The target is a hemerythrin domain-containing protein from Sedimenticola. The site is a mostly helical surface, together with a loop from earlier in the chain, and it mixes nonpolar, polar and charged side chains.

Here is the target sequence: MFNFFKRKAKSQPQPCAEITAPNTTIAYDSQLVAALKDDHQSLLMHYMKIEKKAKEQRFREVCSELAQFKYLFHQHIMTENVKLYVYLNRTISRDSDQCETVKAMRRDMRHIGKAVNQFIDRYNVWPWSTALEIDFITDLQEIGKALVERIKTEEEHLYPLYNPPVLEENL

Our first lead is this 73-residue minibinder: MEEKFAREFKKLSPEDQEKLRRKFRRLGRYMARGKISSETALTIIEIVYDFLEMGLSELAYEFGQALFRLMRQ

Modelled complex:
């Protein structure tokens, strides 16, 4: 049923008609990349805090920090999907290497998102068994490695593709 | 948006129509529970992915923005 469009589909008075992807209502947000990079710094800060507390065997506090990390992570990937990727889908040429890069990064993010969610859900139980206490640091470091590599790739290769639209030639 | 979605939906293959129907039903079940969950967020993201793969970027944007604002409430 399509009630999500009816109930929450309000006509926004859109005052930001300045810059959009060509022939769309998809807004360019000049502060998006900076906000996404700030998200990355927050995620890494929380990751390091979790790792420190786990090494100190403060596992109850780790559970609490994992809940905050989950929230920040989901908010971040939601913002990327609903603002960044939808814009790039209309502004990047279908025949370009850049288009293939964006598609690959979307697919890879689906897998990373599932892995992060599965990791957090495994440890979203209190008290932890001895097996969970033994496994946590290894699991955390695998997730951390994936996240650090992803963040680097996003900032170096994906985010630079987000620009105001290229104007058509004056013909 | 309701009319725009209906028009675009009719143009999709039966396979793509069923793919979206399953995910919208799943999203509806999660949202009926009243709490924002990781399953809710992931389902929204999957629907956005589907819209993008189907060439429906404006619907992906409108859908994502509407539900993103709802989830922040």
């Amino acid at each position: 049923m399509f009630n999500f469009f009816k109930r929450k589909a309000k006509s926004q008075p859109q005052p930001c008609a300045e810059i959009t992807a060509p022939n769309t209502t998809i807004a360019y947000d000049s502060q998006l990349v900076a906000a996404l990079k700030d998200d990355h710094q927050s995620l890494l800060m929380h990751y390091m805090k979790i790792e420190k507390k786990a090494k100190e065997q403060r596992f109850r506090e780790v559970c609490s920090e994992l809940a905050q990390f989950k929230y920040l992570f989901h908010q971040h990937i939601m913002t990327e999907n609903v603002k960044l990727y939808v814009y790039l889908n209309r502004t990047i040429s279908r025949d370009s290497d850049q288009c293939e890069t964006v598609k690959a990064m979307r697919r890879d993010m689906r897998h990373i998102g599932k892995a992060v969610n599965q990791f957090i859900d495994r440890y979203n139980v209190w008290p932890w068994s001895t097996a969970l206490e033994i496994d946590f640091i290894t699991d955390l470091q695998e997730i951390g490695k994936a996240l650090v590599e992803r963040i680097k790739t996003e900032e170096e290769h994906l985010y630079p593709l987000y620009n105001p639209p290229v104007l058509e030639e004056n013909l | 948006m309701e009319e725009k979605f209906a028009r675009e939906f009719k143009k999709l293959s039966p396979e793509d129509q069923e793919k979206l129907r399953r995910k919208f039903r799943r999203l509806g079940r999660y949202m009926a529970r009243g709490k924002i969950s990781s399953e809710t967020a992931l389902t929204i993201i999957e629907i956005v992915y589907d819209f993008l793969e189907m060439g429906l970027s404006e619907l992906a944007y409108e859908f994502g923005q509407a539900l993103f604002r709802l989830m922040r409430q």

Every structure and every verdict on binding comes from a computed model of the interface, not from measurement. Each variant is built on the current lead and compared with it.

Which is predicted to bind more tightly, the E2Y variant or the current lead? Neither; they look equivalent. In the binder's first helix, E2 rests against target K6, while the tyrosine finds no lasting partner. That contact seems dispensable, and the lead stays.

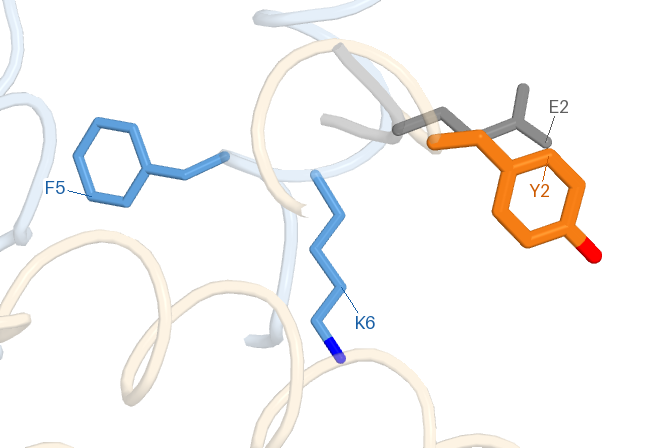
E2Y is shown with the old side chain in gray, the new in orange, and target F5 and K6 in blue. Throughout, dashed lines are the polar contacts of just the one model drawn; the text counts only contacts that most of the models share.

Does predicted binding drop with F9L+R69L? No, it holds steady. Binder position 9, in helix 1, gives up target F2, while position 69, in helix 4, begins to graze target K8. Neither mutation is kept.

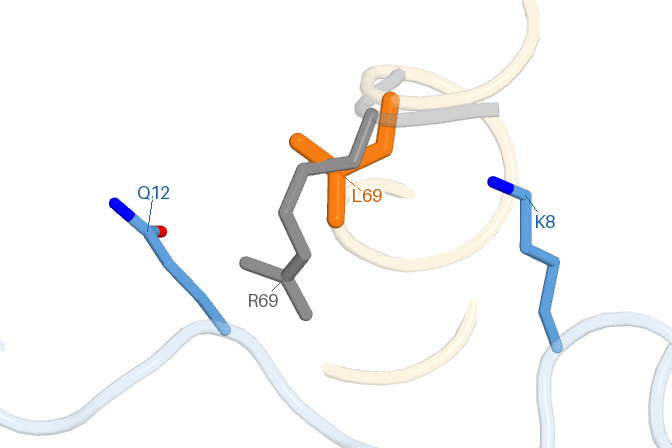
R69L is shown with target K8 and Q12.

Is Y49W+F68L predicted to be the better binder? Yes, by a wide margin. In helix 3, the binder's Y49 lies against target N81, R106 and R110; tryptophan keeps R106 and hydrogen-bonds to N81. In helix 4, leucine meets target M78 as phenylalanine did. A broad ring with a hydrogen-bond donor plausibly suits neighboring arginine and asparagine, but we cannot divide the credit. Both mutations enter the lead.

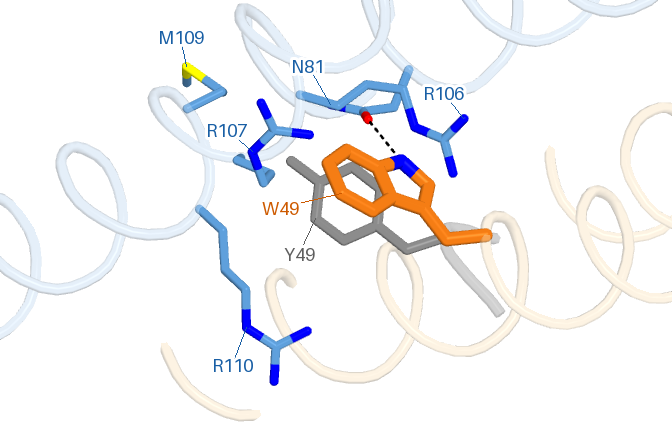
Y49W is shown with target N81, R106 and R110.

Does I45F+Y61G do anything to modelled binding? Yes, it weakens it greatly. In the lead, helix 3's I45 sits against target I77, M78 and N81, and helix 4's Y61 covers target I26 and V86. The variant cannot be placed reliably, so crowding at 45 and a lost aromatic surface at 61 are only guesses.

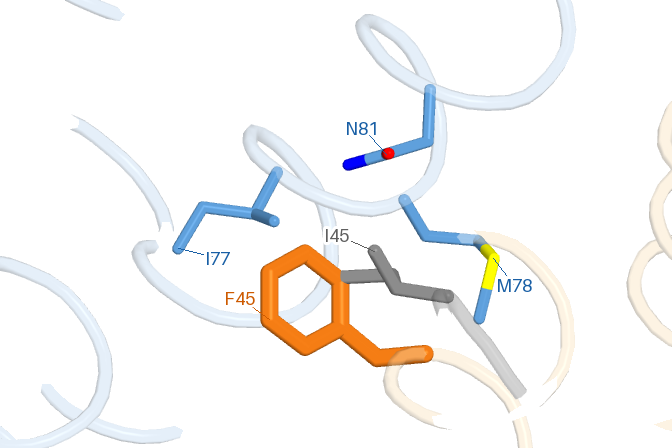
I45F is shown with target I77, M78 and N81.

What should we expect from E46R+E53K? Binding is predicted to suffer. The binder's helix 3 glutamates form salt bridges, E46 with target R110 and E53 with target R106, and neither replacement holds a contact. Binder E58 also loses a hydrogen bond to target T25. Positive charges probably sit poorly opposite these arginines.

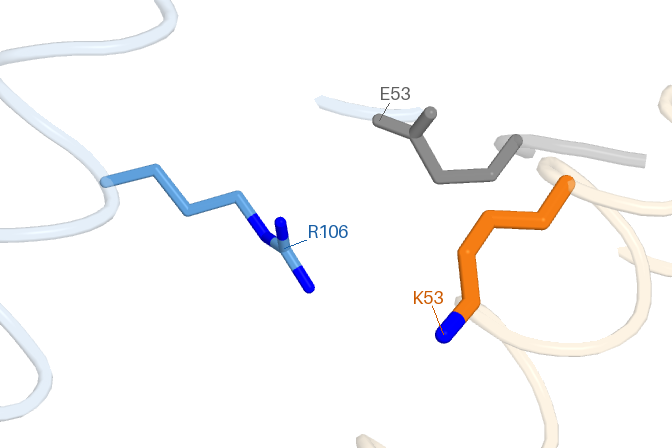
E53K is shown with target R106.

Which has the tighter predicted binding, A41K or the current lead? The lead does. The binder's alanine in helix 3 nestles against target H74. Lysine instead reaches target M78 and hydrogen-bonds to Q75, while binder I45 loses target N81. The new bond apparently fails to repay the disturbance of a close fit.

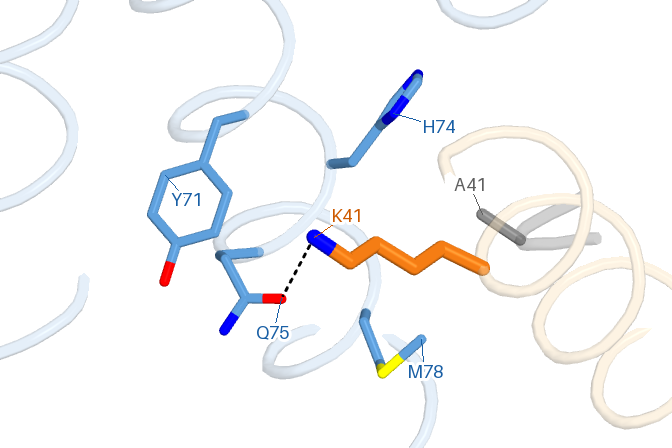
A41K is shown with target H74, Q75 and M78.

Does computed binding fall with I45T+M71D? Yes, it falls. Threonine at binder position 45 keeps target N81 but loses I77 and M78. In helix 4, aspartate gives up methionine's hold on target M78 and only brushes Q75. Binder L68 also leaves M78, although binder A41 picks it up. Stripping nonpolar cover from that methionine is a plausible cost, with either mutation possibly responsible.

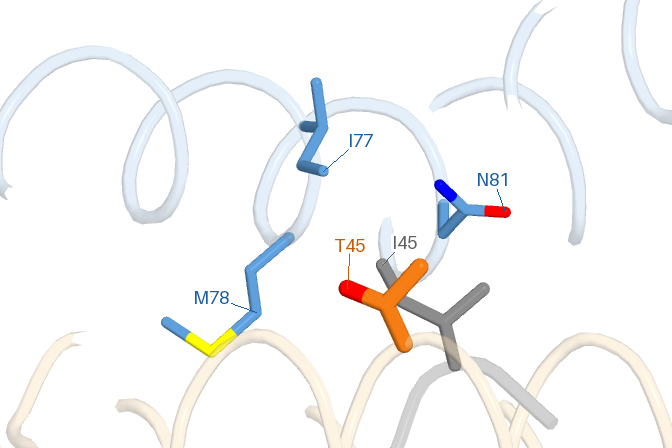
I45T is shown with target I77, M78 and N81.

Is S37N+L52W predicted to improve on the lead? No, it comes out worse. The binder's loop residue 37 loses a faint contact with target H74. In helix 3, L52 fits against target V86 and N89, and tryptophan extends to N81, Y85 and R106 as well. The contacts do not explain the loss, so a larger footprint alone is a poor guide.

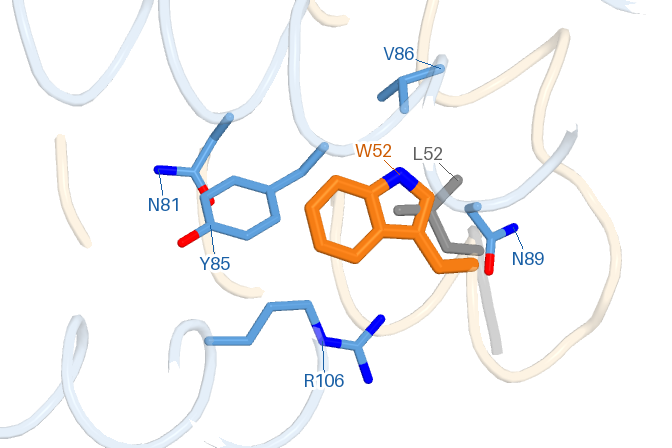
L52W is shown with target N81, Y85, V86, N89 and R106.

Does L42E change predicted binding at all? Yes, it strengthens it, and the mutation joins the lead. This helix 3 leucine only skims target K114 and N117, and glutamate still just skims K114. Elsewhere, binder W49 gains target Y85, and binder E2 gains target F5. A negative charge near the lysine may help, though no salt bridge appears.

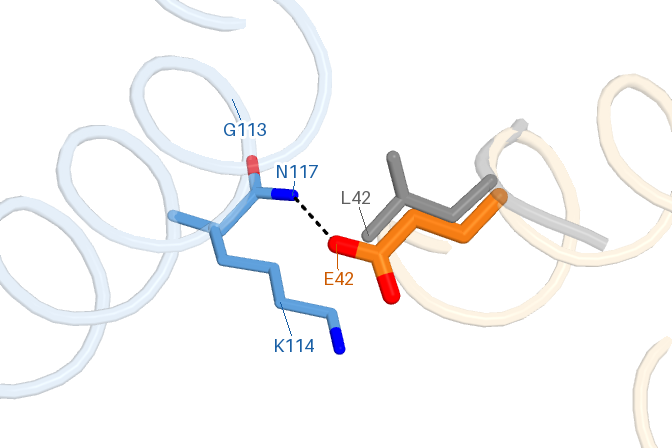
L42E is shown with target G113, K114 and N117.

What is the expected outcome of L52R? Binding is likely to be badly impaired. Arginine keeps target V86 and trades N89 for Y85, but it brings a positive charge close to target R106. Binder W49 also loses its hydrogen bond to target N81. Repulsion and a disturbed neighbor offer a reasonable explanation for this single mutation.

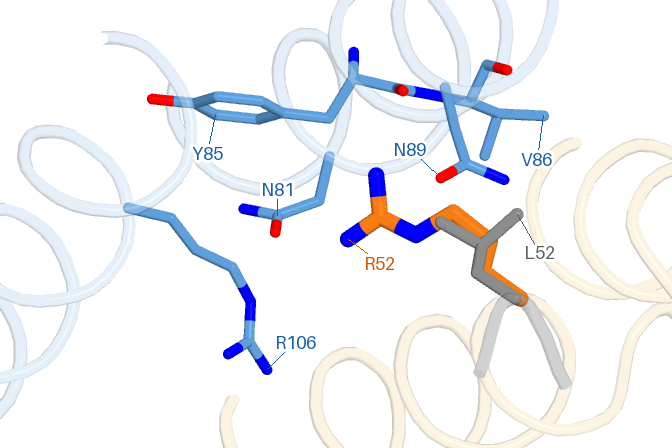
L52R is shown with target N81, Y85, V86, N89 and R106.

Which binds more tightly in the model, F24L+L52Y or the current lead? The lead, by far. In helix 2, binder F24 touches target M1, F4 and F5, all of which leucine loses. Tyrosine at binder position 52 hydrogen-bonds to target N89 but leaves V86. Both mutations surrender nonpolar contact, and either could account for the decline.

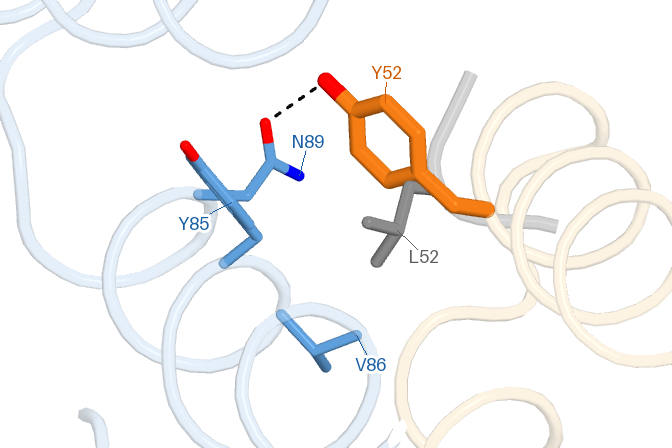
L52Y is shown with target Y85, V86 and N89.

Does S57P+Y61K lower predicted binding? Yes, it does. In helix 4, proline meets target R90 just as serine did. Lysine at binder position 61 keeps target I26 and hydrogen-bonds to T25, but gives up V86, while binder E58 shifts its packing from I26 to T25. The tyrosine's reach from target loop to target helix may be what is missed, though the pair leaves that unproven.

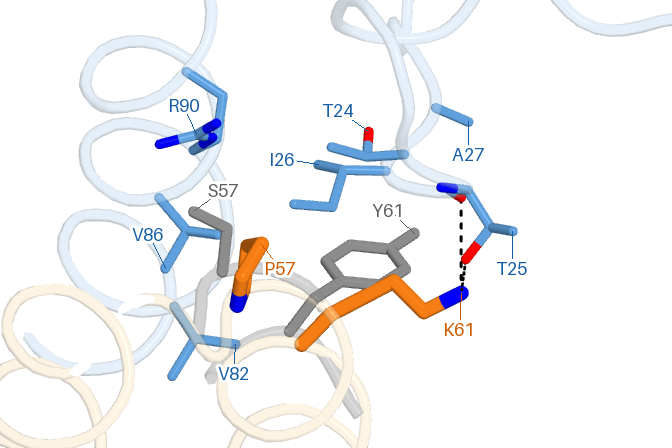
S57P and Y61K are shown with target T25, I26, V86 and R90.

Is I45S predicted to be the better binder? No, it is comparable, and the lead is unchanged. Serine only grazes target I77, M78 and N81, where isoleucine sat firmly. Meanwhile binder E42, V48 and W49 gain target H74, N81 and R110, respectively, perhaps compensating. This tolerance hints that M71D was the costlier half of I45T+M71D.

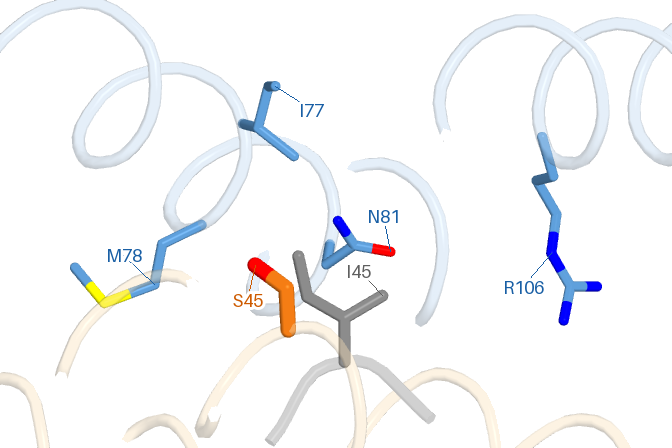
I45S is shown with target I77, M78 and N81.

Does L27W+G64I have any effect on computed binding? Yes, it weakens it sharply. Binder position 27, in helix 2, loses target F4. In helix 4, G64 scarcely reaches target V82, whereas isoleucine presses on both V82 and M78. The binder also shifts on the target, perhaps because glycine allowed a close approach that isoleucine blocks, although the tryptophan could contribute too.

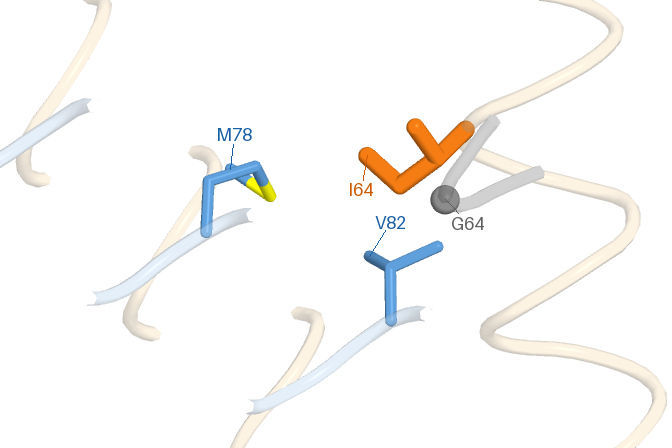
G64I is shown with target M78 and V82.

How is L27I+L52Y expected to fare? Far worse than the lead. Isoleucine at binder position 27 loses target F4, and tyrosine again exchanges target V86 for a hydrogen bond to N89. Seeing L52Y do so poorly with different partners casts suspicion on it, but each partner also removes contact with the target's N-terminus.

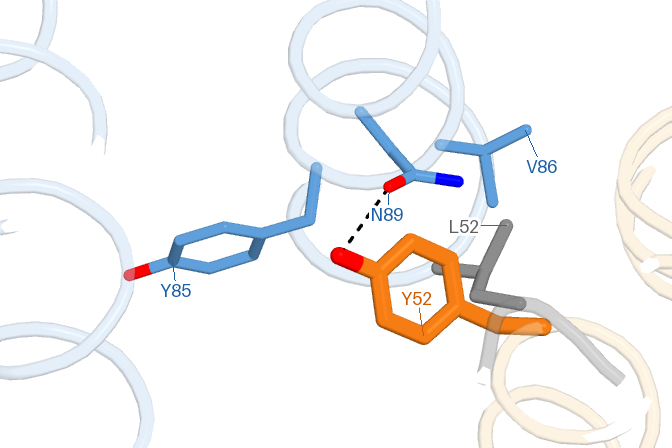
L52Y is shown with target Y85, V86 and N89.

Which is predicted to hold the target more tightly, L68M+R72L or the current lead? Neither, so the lead stands. In helix 4, methionine keeps leucine's contact with target M78 and adds T79 and V82, while position 72 settles more firmly against target Q75. This patch seems to accept either nonpolar residue at binder position 68 without rewarding the extra contact.

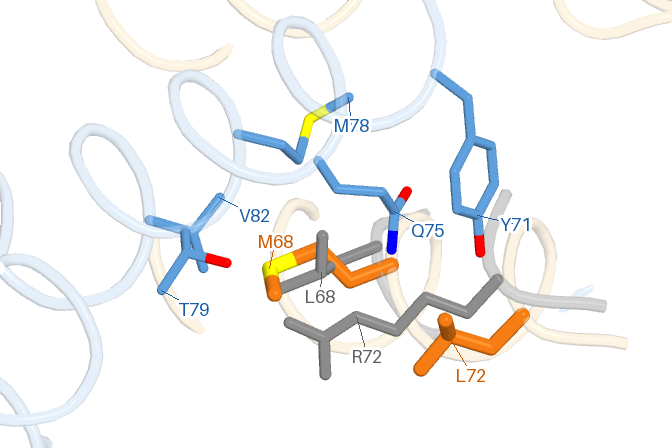
L68M and R72L are shown with target Q75, M78, T79 and V82.

Does modelled binding drop with S57P+L67M? No, it climbs, and both helix 4 mutations are carried forward. Binder position 57 still leans on target R90, position 67 still only brushes target M78, and binder L68 gains target T79. Such small changes hardly explain the gain. Proline may steady the start of the helix, but it is never tested alone.

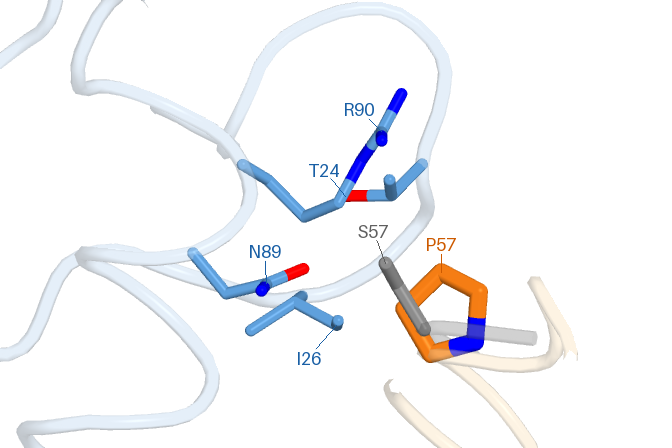
S57P is shown with target T24, I26, N89 and R90.

Is G64N+R72H predicted to bind better? No, far worse. In the lead's helix 4, G64 lies just within reach of target V82, and R72 lightly touches target Y71, Q75 and T79. The variant yields no trustworthy arrangement to inspect. Lack of room at binder position 64 would fit both this result and L27W+G64I, though neither isolates it.

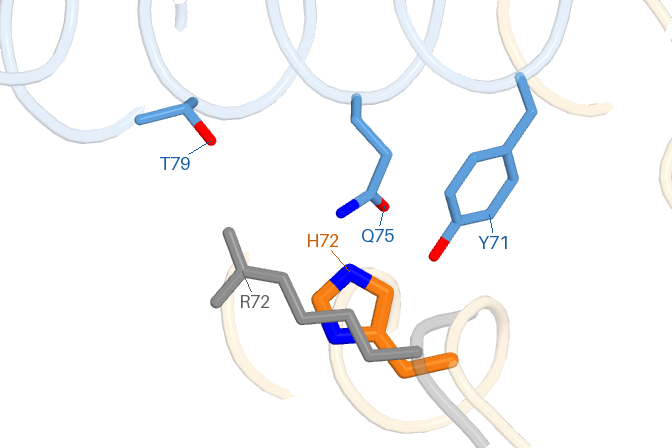
R72H is shown with target Y71, Q75 and T79.

The best design overall carries L42E+Y49W+S57P+L67M+F68L. It is predicted to bind far better than the start, and its interface is modelled with confidence.

Here is its sequence: MEEKFAREFKKLSPEDQEKLRRKFRRLGRYMARGKISSETAETIIEIVWDFLEMGLPELAYEFGQAMLRLMRQ

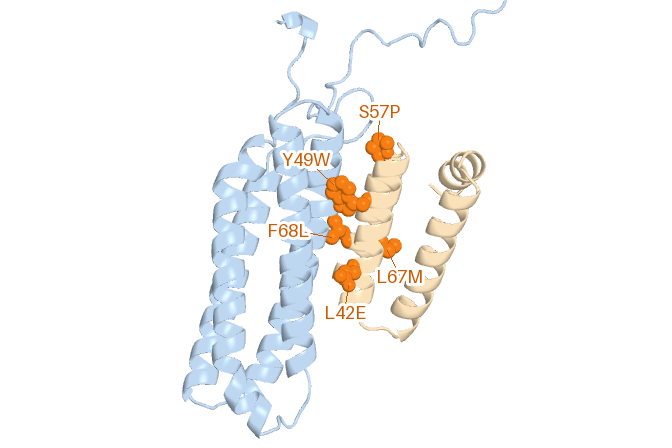
The final complex is shown with the target in pale blue, the binder in pale orange, and side chains that differ from the start as orange spheres.

So what does this target want from a binder? The predictions favor an interface carried by binder helices 3 and 4. On helix 3, they favor a small A41 against target H74, tryptophan at 49 engaging target N81, Y85 and R106, and leucine at 52 against target V86 and N89. Glutamates at binder positions 42, 46 and 53 suit the target's nearby lysine and arginines, while position 45 accepts serine as well as isoleucine.

On helix 4, they favor nonpolar residues at 68 and 71 around target M78, tyrosine at 61 spanning target I26 and V86, and P57 together with M67, while binder E58 hydrogen-bonds to target T25. Many of these preferences rest on paired mutations and remain tentative. With that caution, the predictions argue against positive charge facing target R106, lysine at binder position 41, bulky replacements for binder L52, and probably anything larger than glycine at binder position 64.